The target is a DUF6233 domain-containing protein from Streptomyces.

Target sequence: MNDSSTSRLDMLHFARRIAVQQVEQIDRWIAAEERRETGQAREAASRPPDPDWLIEMGLGGRDPVYVHIGGCHMAGKRSRGVDRDQALRAVTEGIDACPHCRPDTELRVLD

Starting nanobody, numbered sequentially along its chain: EVQLQESGGGLVQAGGSLRLSCAASGRTSAISEMGWFRQAPGKEREFVAEIRFRGGRIYYADSVKGRFTISRDNAKNTVYLQMNSLKPEDTAVYYCAATLPDSPDIIYWGQGTQVTVSS

The two are predicted to dock like this:
């Protein structure tokens, strides 16, 4: 073996160290990106679910005027989310059912 | 679309009475409720009373309960506010308001009528 083989081996070891450093850096970037994607998914999953039912409030802000199915675009900003028992009680107490989304049909109001 | 016209404002002595009227025109058959608000100089507009057209349910602000009465004439699409036992703090511009169920984010306002209660 000539002395060129020894010098070449040192160069190959150096090149390997650089490649390993590059792989480690890319691995760190992948891990950071995976954390970002997980955080975005967790944040979306932790958003409050849309309410199943809405009660629209009157001009004074405390008097109910309509019951809606959750997501009804006719409900407006003066509506608040309620559970099924609250929605059913409102309809049976004489609060009007929205004519567009027809929550009275979905609540299966008893005869 | 609905237009509202208030009338009946004026000057009255404390302890006196006044009756406001609000006549609605336009798409009046679609109105779901009407009510009254008031605004004194330098203060925010505050709720006074409302009446729901279906079922006739009525609600008052605590500050006017027992002194003011809201009523409706179905034949004329007109809402009234009878104001009794008036106090200087009732001095304000009184506005009529209406809502329609197909435009739930829109409140239709009248131009207002001045009520002044002198001591």
């Amino acid at each position: 073996m000539n002395d060129s083989s020894t010098s070449r081996l040192d160069m190959l070891h150096f090149a390997r160290r650089i490649a390993v450093q590059q792989v480690e850096q890319i691995d760190r970037w992948i891990a950071a990106e995976e954390r970002r994607e997980t955080g975005q998914a967790r944040e979306a999953a932790s958003r409050p679910p849309d309410p199943d039912w809405l009660i629209e409030m009157g001009l004074g802000g405390r008097d109910p005027v309509y019951v809606h199915i959750g997501g009804c675009h006719m409900a407006g900003k003066r509506s608040r989310g309620v559970d099924r028992d609250q929605a059913l009680r409102a309809v049976t107490e004489g609060i009007d059912a929205c004519p567009h989304c027809r929550p009275d049909t979905e609540l299966r109001v008893l005869d | 679309e609905v237009q509202l016209q208030e009338s009946g404002g004026g000057l009255v002595q404390a302890g006196g009475s006044l009756r406001l009227s609000c006549a609605a025109s336009g798409r009046t058959s679609a109105i779901s409720e009407m009510g009254w608000f008031r605004q004194a100089p330098g203060k925010e507009r505050e709720f006074v009373a409302e009446i729901r057209f279906r079922g006739g349910r009525i609600y008052y602000a605590d500050s006017v309960k027992g002194r003011f009465t809201i009523s409706r004439d179905n034949a004329k699409n007109t809402v009234y506010l009878q104001m009794n036992s008036l106090k200087p703090e009732d001095t304000a511009v009184y506005y009529c308001a209406a809502t329609l169920p197909d435009s739930p984010d829109i409140i239709y306002w009248g131009q207002g009528t001045q009520v002044t209660v002198s001591s």

Every structure and effect on binding described here is a computed prediction, not a laboratory measurement.

Problem 1. If the binder carried phenylalanine in place of Thr99, serine in place of Asp102 and isoleucine in place of Pro104, all in CDR3, would its predicted binding get stronger?

Solution. No, it is predicted to weaken instead. Neither this variant nor the starting design can be placed reliably on the target, so no contacts explain the result.

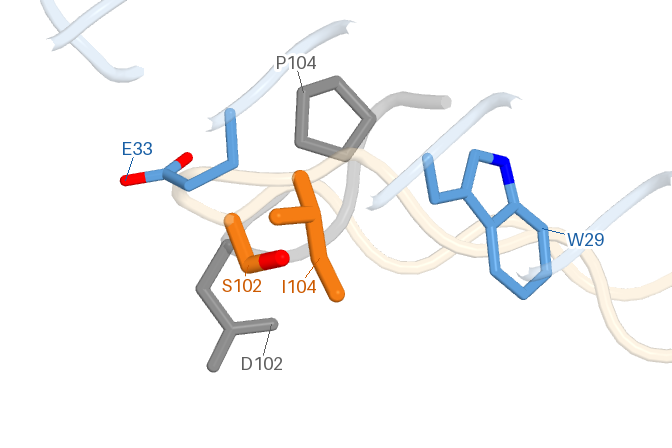
Binder Ile104 and Ser102 near target Trp29 and Glu33, with old side chains gray, new ones orange and target residues blue. Only one of the repeated predictions is pictured each time, with dashes for its possible hydrogen bonds; the description keeps to bonds found in a majority of the models.

Problem 2. Do phenylalanine in place of Glu33 (CDR1) and threonine in place of Pro104 make the starting design a better binder?

Solution. No, a worse one is predicted. How it would sit on the target remains uncertain.

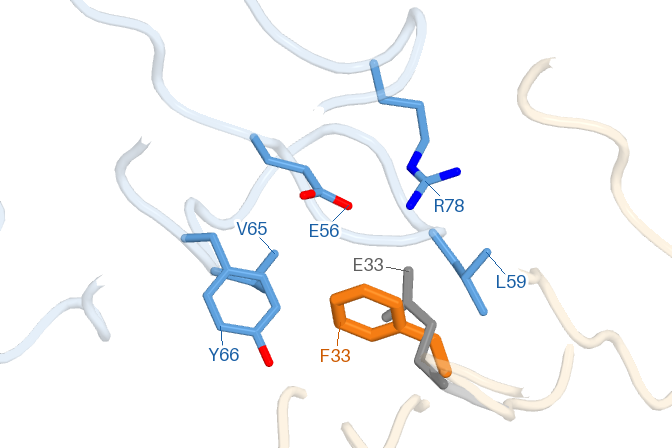
Binder Phe33 with target Glu56, Leu59, Val65, Tyr66 and Arg78.

Problem 3. Would a variant with proline in place of Arg52 and leucine in place of Arg54 (CDR2), plus aspartate in place of Ser103 (CDR3), be expected to bind less well than the start?

Solution. Yes, less well in the prediction, again with no dependable interface to interpret.

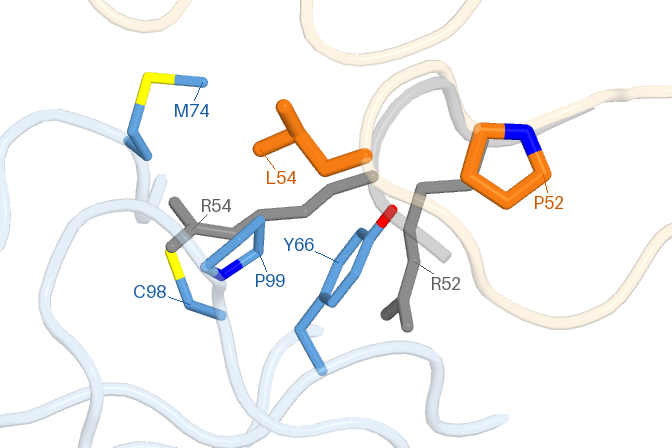
Binder Pro52 and Leu54 with target Tyr66, Met74, Cys98 and Pro99.

Problem 4. Does the binder gain or lose predicted affinity with isoleucine in place of Pro101 and aspartate in place of Pro104, both in CDR3?

Solution. It loses predicted affinity. Its placement is unresolved, and the starting design remains the best design so far.

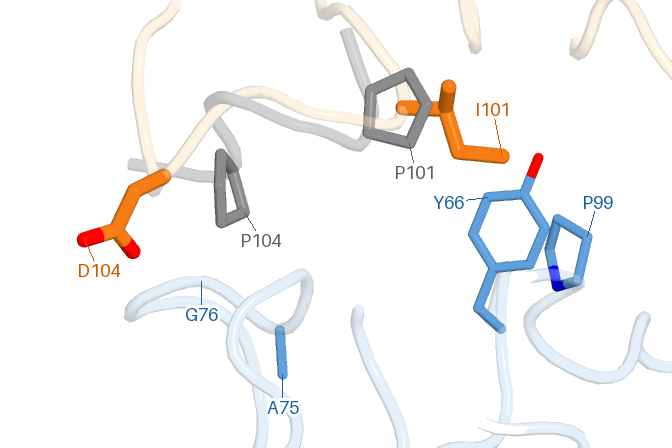
Binder Asp104 and Ile101 with target Tyr66, Ala75, Gly76 and Pro99.

Problem 5. If the binder carried arginine in place of Gly55 (CDR2), valine in place of Thr99 and phenylalanine in place of Pro101, would its modelled binding get stronger?

Solution. Yes, it is predicted to get stronger, and a defined interface appears. Arg55 forms a salt bridge with target Asp96, Val99 rests against target Leu59, and Phe101 meets target Met74. A charge pair and hydrophobic packing plausibly anchor the binder, though the trial cannot separate their contributions. All three mutations are kept.

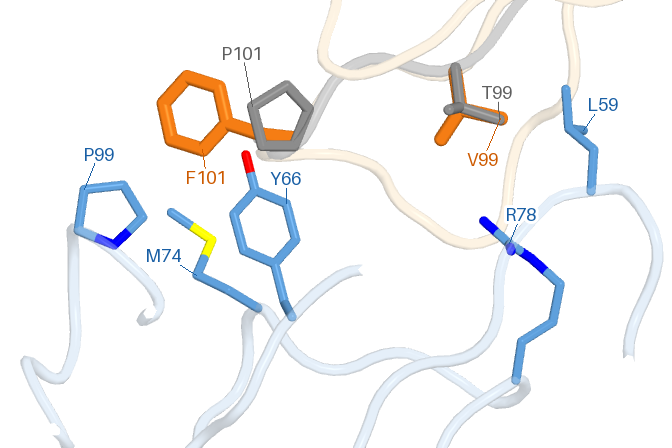
Binder Phe101 and Val99 with target Leu59, Tyr66, Met74, Arg78 and Pro99.

Problem 6. Do glutamine in place of Arg55, threonine in place of Val99 and tyrosine in place of Asp102 make this a better binder?

Solution. No, it is predicted to be about the same, and none is kept. Gln55 trades the salt bridge for hydrogen bonds to target Asp96 and the backbone of target Gly94, which may compensate. Thr99 still meets target Leu59, and Tyr102 lies against target Met74.

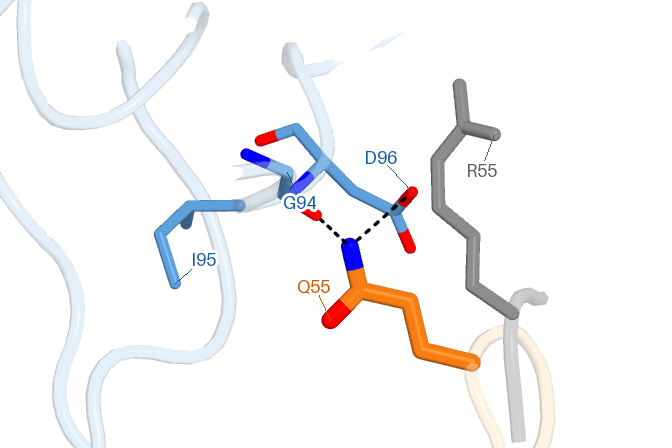
Binder Gln55 with target Gly94, Ile95 and Asp96.

Problem 7. Would a variant with asparagine in place of Arg54 and, in CDR3, phenylalanine in place of Ala97 and methionine in place of Asp105 bind less well than the best design so far?

Solution. Yes, far less well in the prediction, and it no longer docks reliably. Previously Arg54 touched target Asp96, Ala97 grazed target Leu59, and Asp105 lay against target Gly76 and Lys77, hydrogen bonding to the latter's backbone. Losing those contacts or crowding in a large ring could be responsible.

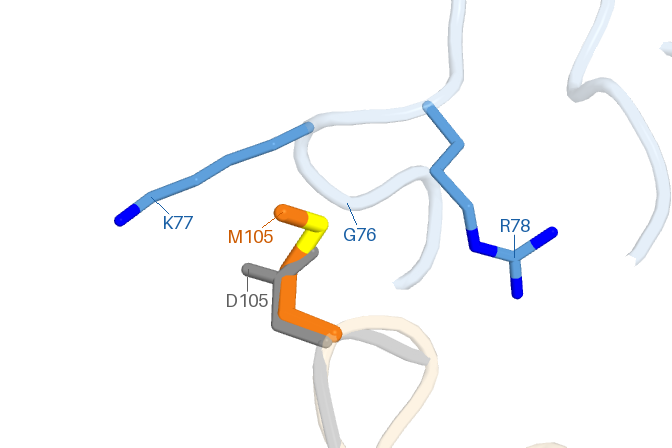
Binder Met105, overlaid on the earlier pose, with target Gly76, Lys77 and Arg78.

Problem 8. Does the binder gain or lose computed affinity with glycine in place of Tyr59 (CDR2) and proline in place of Asp102?

Solution. Neither; computed affinity is essentially unchanged, and both are dropped. Glycine gives up most of the tyrosine's contact with target Asp63, while Pro102 settles against target Met74. New contacts elsewhere, including a salt bridge from binder Asp62 to target Arg62, may offset the missing ring.

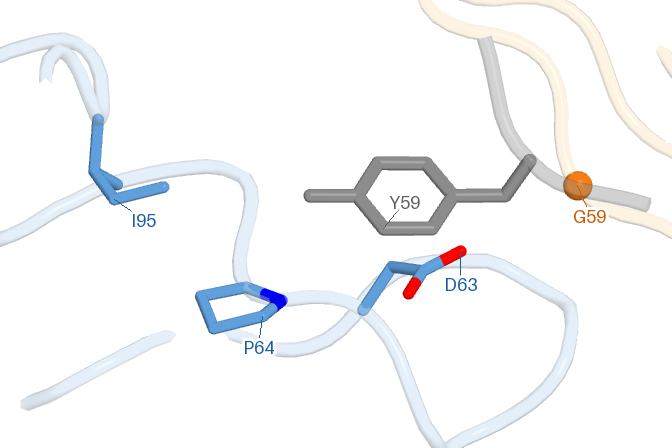
Binder Gly59 with target Asp63, Pro64 and Ile95.

Problem 9. If the binder carried serine in place of Glu33, would its predicted binding get stronger?

Solution. Yes, it is predicted to get much stronger, and Ser33 is kept. The local contacts do not explain this: glutamate pressed against target Leu59 and formed a salt bridge with target Arg78, whereas serine only brushes that leucine. Perhaps a long, charged side chain is costly to bury beside a hydrophobic patch. Elsewhere, binder Tyr59 now reaches target Val65, and binder Arg54 reaches target Pro99.

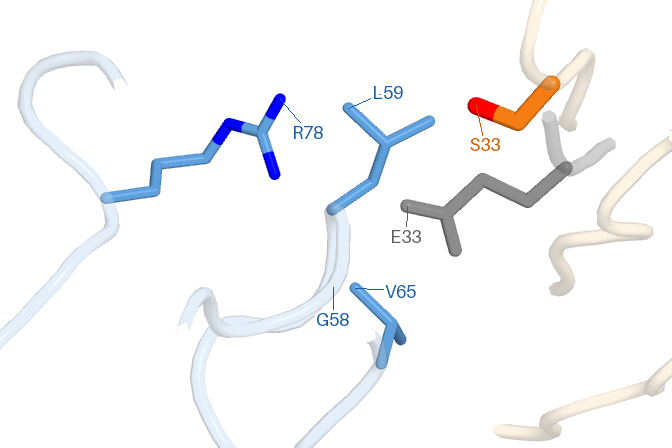
Binder Ser33 with target Gly58, Leu59, Val65 and Arg78.

Problem 10. Do serine in place of Arg54, proline in place of Val99 and asparagine in place of Asp105 make this a better binder?

Solution. No, a worse one is predicted. Ser54 exchanges contact with target Pro99 for a hydrogen bond to target Asp96, and the new proline still meets target Leu59. Asn105 holds target Lys77 but loses target Gly76, while binder Pro104 leaves target Ala75. A looser grip on that target loop may contribute.

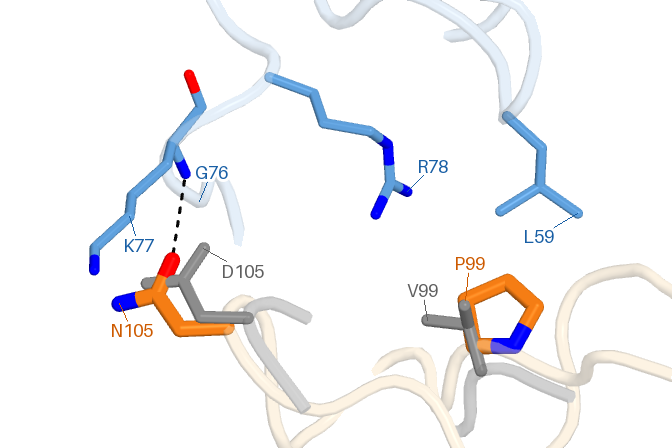
Binder Asn105 and Pro99 with target Leu59, Gly76, Lys77 and Arg78.

Problem 11. Would a variant with tryptophan in place of Arg52 and tyrosine in place of Phe101 bind less well than the best design so far?

Solution. No, it is expected to bind about as well, and is not kept. Trp52 removes a positive charge near target Arg78 and extends contact from target Val65 to target Gly58 and Tyr66. Tyr101 retains target Met74 but loses target His100, so gains and losses may cancel.

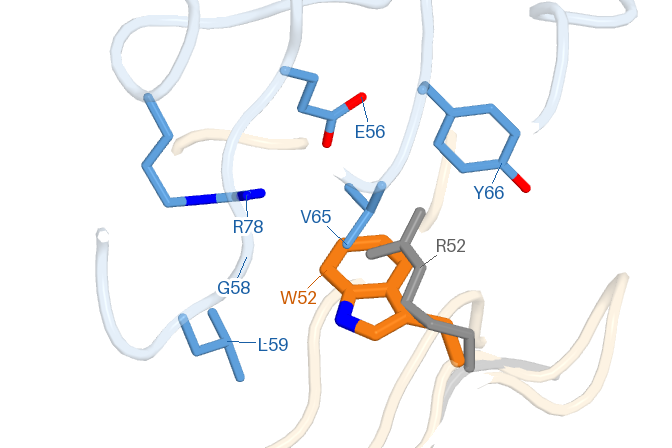
Binder Trp52 with target Gly58, Val65, Tyr66 and Arg78.

Problem 12. Does the binder gain or lose predicted affinity with alanine in place of Ser32 (CDR1), valine in place of Arg52 and leucine in place of Arg54?

Solution. It gains predicted affinity, and all three carry forward. Each new side chain touches target Tyr66, and Ala32 adds a backbone hydrogen bond to it, where serine had no lasting contact. Val52 retains target Val65 without placing a charge near target Arg78, while position 54 moves from target Pro99 to target Asp96. Surrounding the aromatic ring with nonpolar groups probably helps, though no single mutation can be credited.

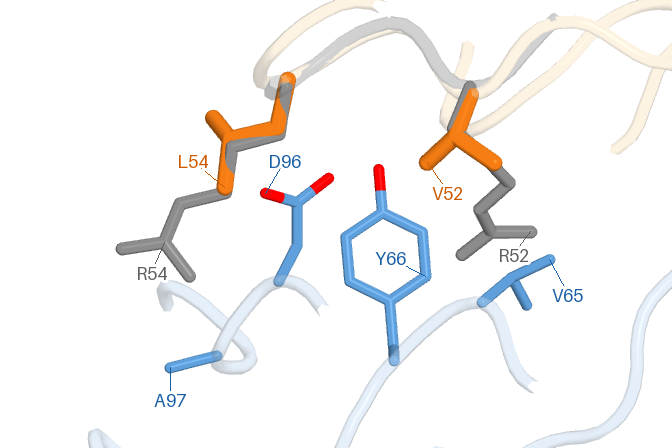
Binder Leu54 and Val52 with target Val65, Tyr66, Asp96 and Ala97.

Problem 13. If the binder carried serine in place of Ala32, lysine in place of Arg55 and arginine in place of Tyr59, would its modelled binding get stronger?

Solution. No, it is predicted to weaken greatly. Ser32 loses the backbone hydrogen bond and most contact with target Tyr66. Lys55, although still positive, loses the salt bridge to target Asp96 and the hydrogen bond to target Gly94. Arg59 still bonds to the backbone of target Pro64 but no longer lies against that residue. These losses may add up.

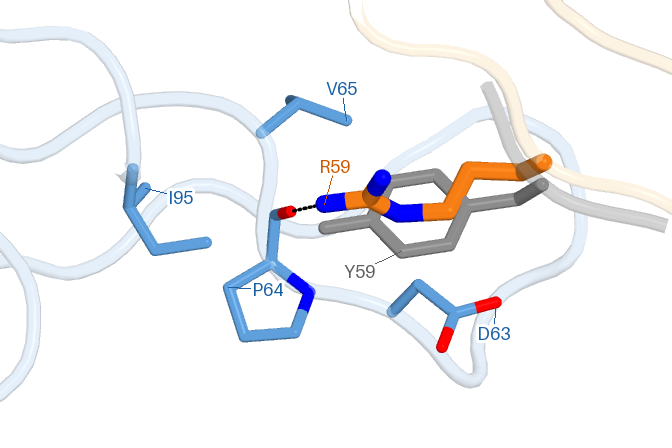
Binder Arg59 with target Asp63, Pro64, Val65 and Ile95.

Problem 14. Does histidine in place of Arg55 make this a better binder?

Solution. No, it is predicted to be no different, so Arg55 stays. Histidine remains against target Asp96 with a hydrogen bond replacing the salt bridge, and the bond to target Gly94 disappears. This lone mutation suggests that a polar partner for the aspartate suffices without a full positive charge.

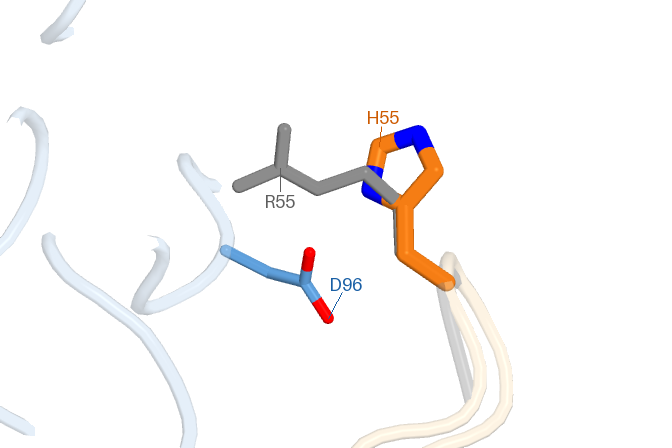
Binder His55 with target Asp96.

Problem 15. Would a variant with isoleucine in place of Ala32 and arginine in place of Val52 bind less well than the best design so far?

Solution. Yes, less well in the prediction. Ile32 loses alanine's hold on target Tyr66, perhaps because a branched side chain fits poorly. Arg52 keeps target Val65 but also leaves that tyrosine, and it returns a positive charge to the neighborhood of target Arg78. Either mutation could be responsible.

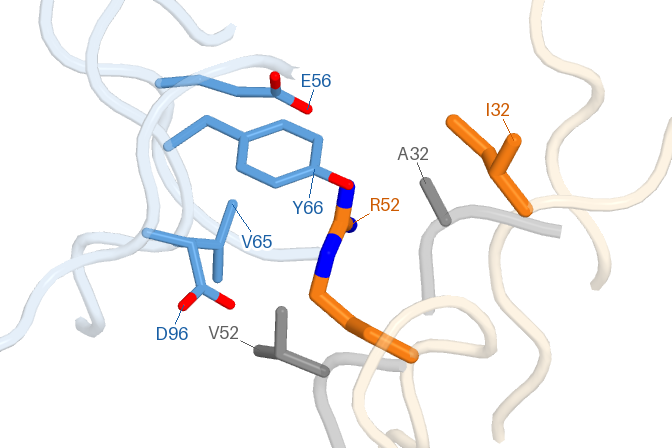
Binder Arg52 and Ile32 with target Glu56, Val65, Tyr66 and Asp96.

Problem 16. Does the binder gain or lose computed affinity with threonine in place of Ser33 and threonine in place of Ile58 (CDR2)?

Solution. It gains computed affinity, and both are kept. Where serine only grazed target Leu59, Thr33 nestles against target Val65, plausibly through its extra methyl group. Binder position 58 has no persistent target contact before or after, but an indirect contribution cannot be excluded.

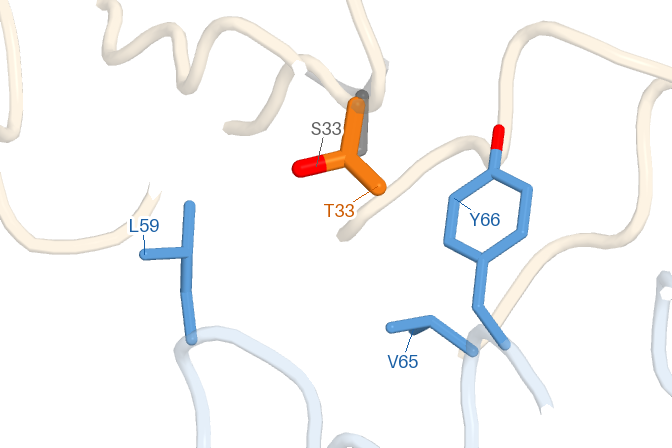
Binder Thr33 with target Leu59, Val65 and Tyr66.

Problem 17. If the binder carried aspartate in place of Glu50 (CDR2), methionine in place of Tyr59 and arginine in place of Pro104, would its predicted binding get stronger?

Solution. No, it is predicted to weaken sharply. Pro104 lay along target Met74, Ala75 and Gly76 with a backbone hydrogen bond to target Arg78, and arginine keeps none of this. Met59 retains target Asp63 but loses target Pro64 and Val65. The shorter Asp50 loses target Gly58 and sits near the like charge of target Asp63. The damage may come from all three sites.

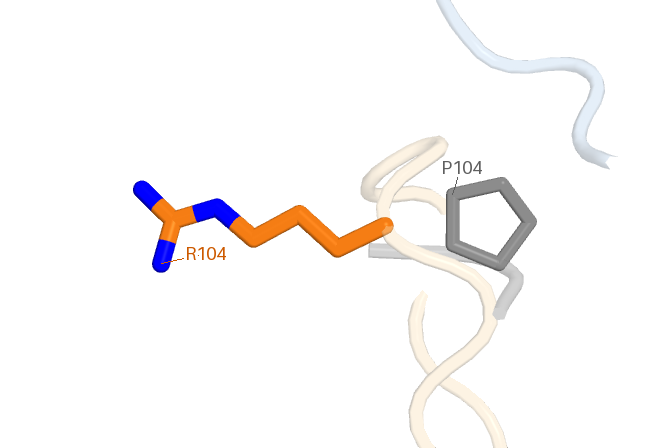
Binder Arg104 overlaid with the earlier proline, with no target residue near enough to draw.

Problem 18. Does isoleucine in place of Phe101 make this a better binder?

Solution. No, a worse one is predicted. Phenylalanine spans target Tyr66 and Pro99, whereas isoleucine reaches only the proline. Binder Ala32 and Thr33 also lose their contacts with target Tyr66 and Val65, respectively. The broad ring may help seat CDR1 in a way that hydrophobicity alone does not.

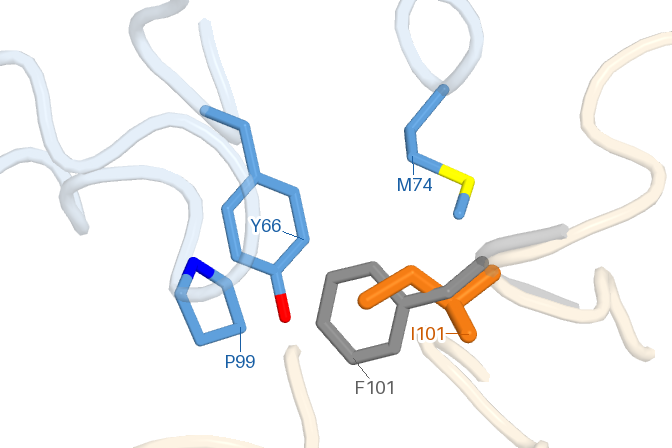
Binder Ile101 with target Tyr66, Met74 and Pro99.

Problem 19. Would a variant with aspartate in place of Ala32, glutamate in place of Leu54 and isoleucine in place of Phe101 bind less well than the best design so far?

Solution. Yes, it is expected to bind less well. Both acids still touch target Tyr66, and Asp32 hydrogen bonds to it, but Asp32 lies near target Glu56 and Glu54 against target Asp96, where repulsion is plausible. Ile101 only skims target Met74 and Pro99. Since that mutation is unfavorable alone, the acids' share is uncertain.

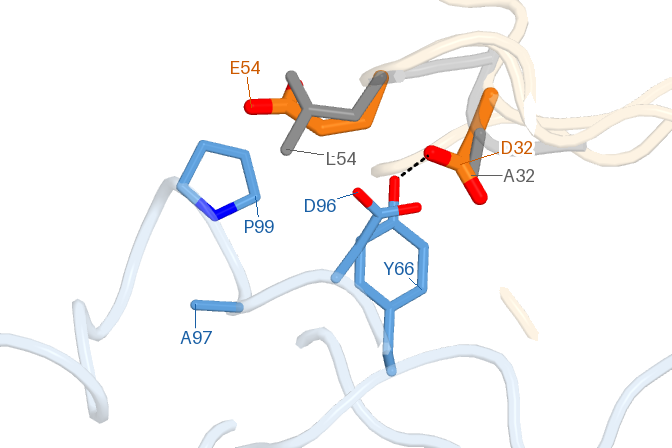
Binder Glu54 and Asp32 with target Tyr66, Asp96, Ala97 and Pro99.

The best design overall comes from trial 16 and accumulates the mutations of trials 5, 9, 12 and 16. It differs from the start at Ala32, Thr33, Val52, Leu54, Arg55, Thr58, Val99 and Phe101, and is predicted to bind far better, with a confidently modelled interface.

Final sequence: EVQLQESGGGLVQAGGSLRLSCAASGRTSAIATMGWFRQAPGKEREFVAEIVFLRGRTYYADSVKGRFTISRDNAKNTVYLQMNSLKPEDTAVYYCAAVLFDSPDIIYWGQGTQVTVSS

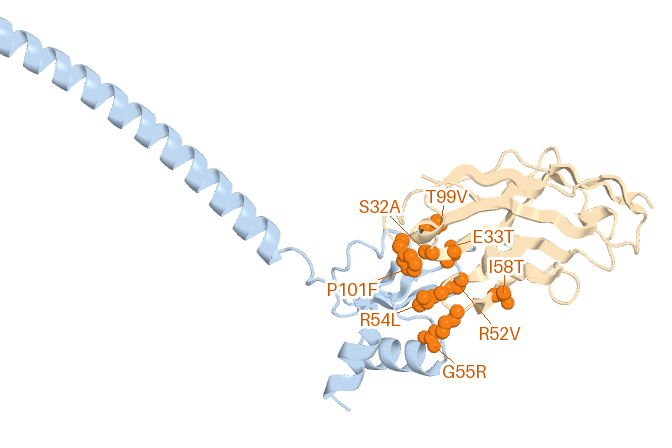
The final complex, with the target pale blue, the binder pale orange and side chains that differ from the start as orange spheres.

The predictions favor a largely nonpolar surface around target Val65 and Tyr66: alanine at binder position 32, a compact uncharged residue such as threonine at 33, valine and leucine at 52 and 54, and an aromatic ring at 101. Target Leu59 is covered by binder Phe37, Phe47, Val99 and Ile107, with binder Glu50 hydrogen bonding to its backbone.

Around this core, they favor a polar partner for target Asp96 at binder position 55, such as arginine or histidine, and binder Pro104 and Asp105 along the target loop from Met74 to Arg78. Binder Tyr59 covers target Asp63 through Val65, although an earlier design tolerates glycine there alongside another mutation. The clearest things to avoid in the binder are glutamate at 33 and isoleucine at 101, each judged by a single mutation. Combined mutations argue more tentatively against arginine at 52, bulky or acidic residues at 32, and replacing Pro104 or Asp105.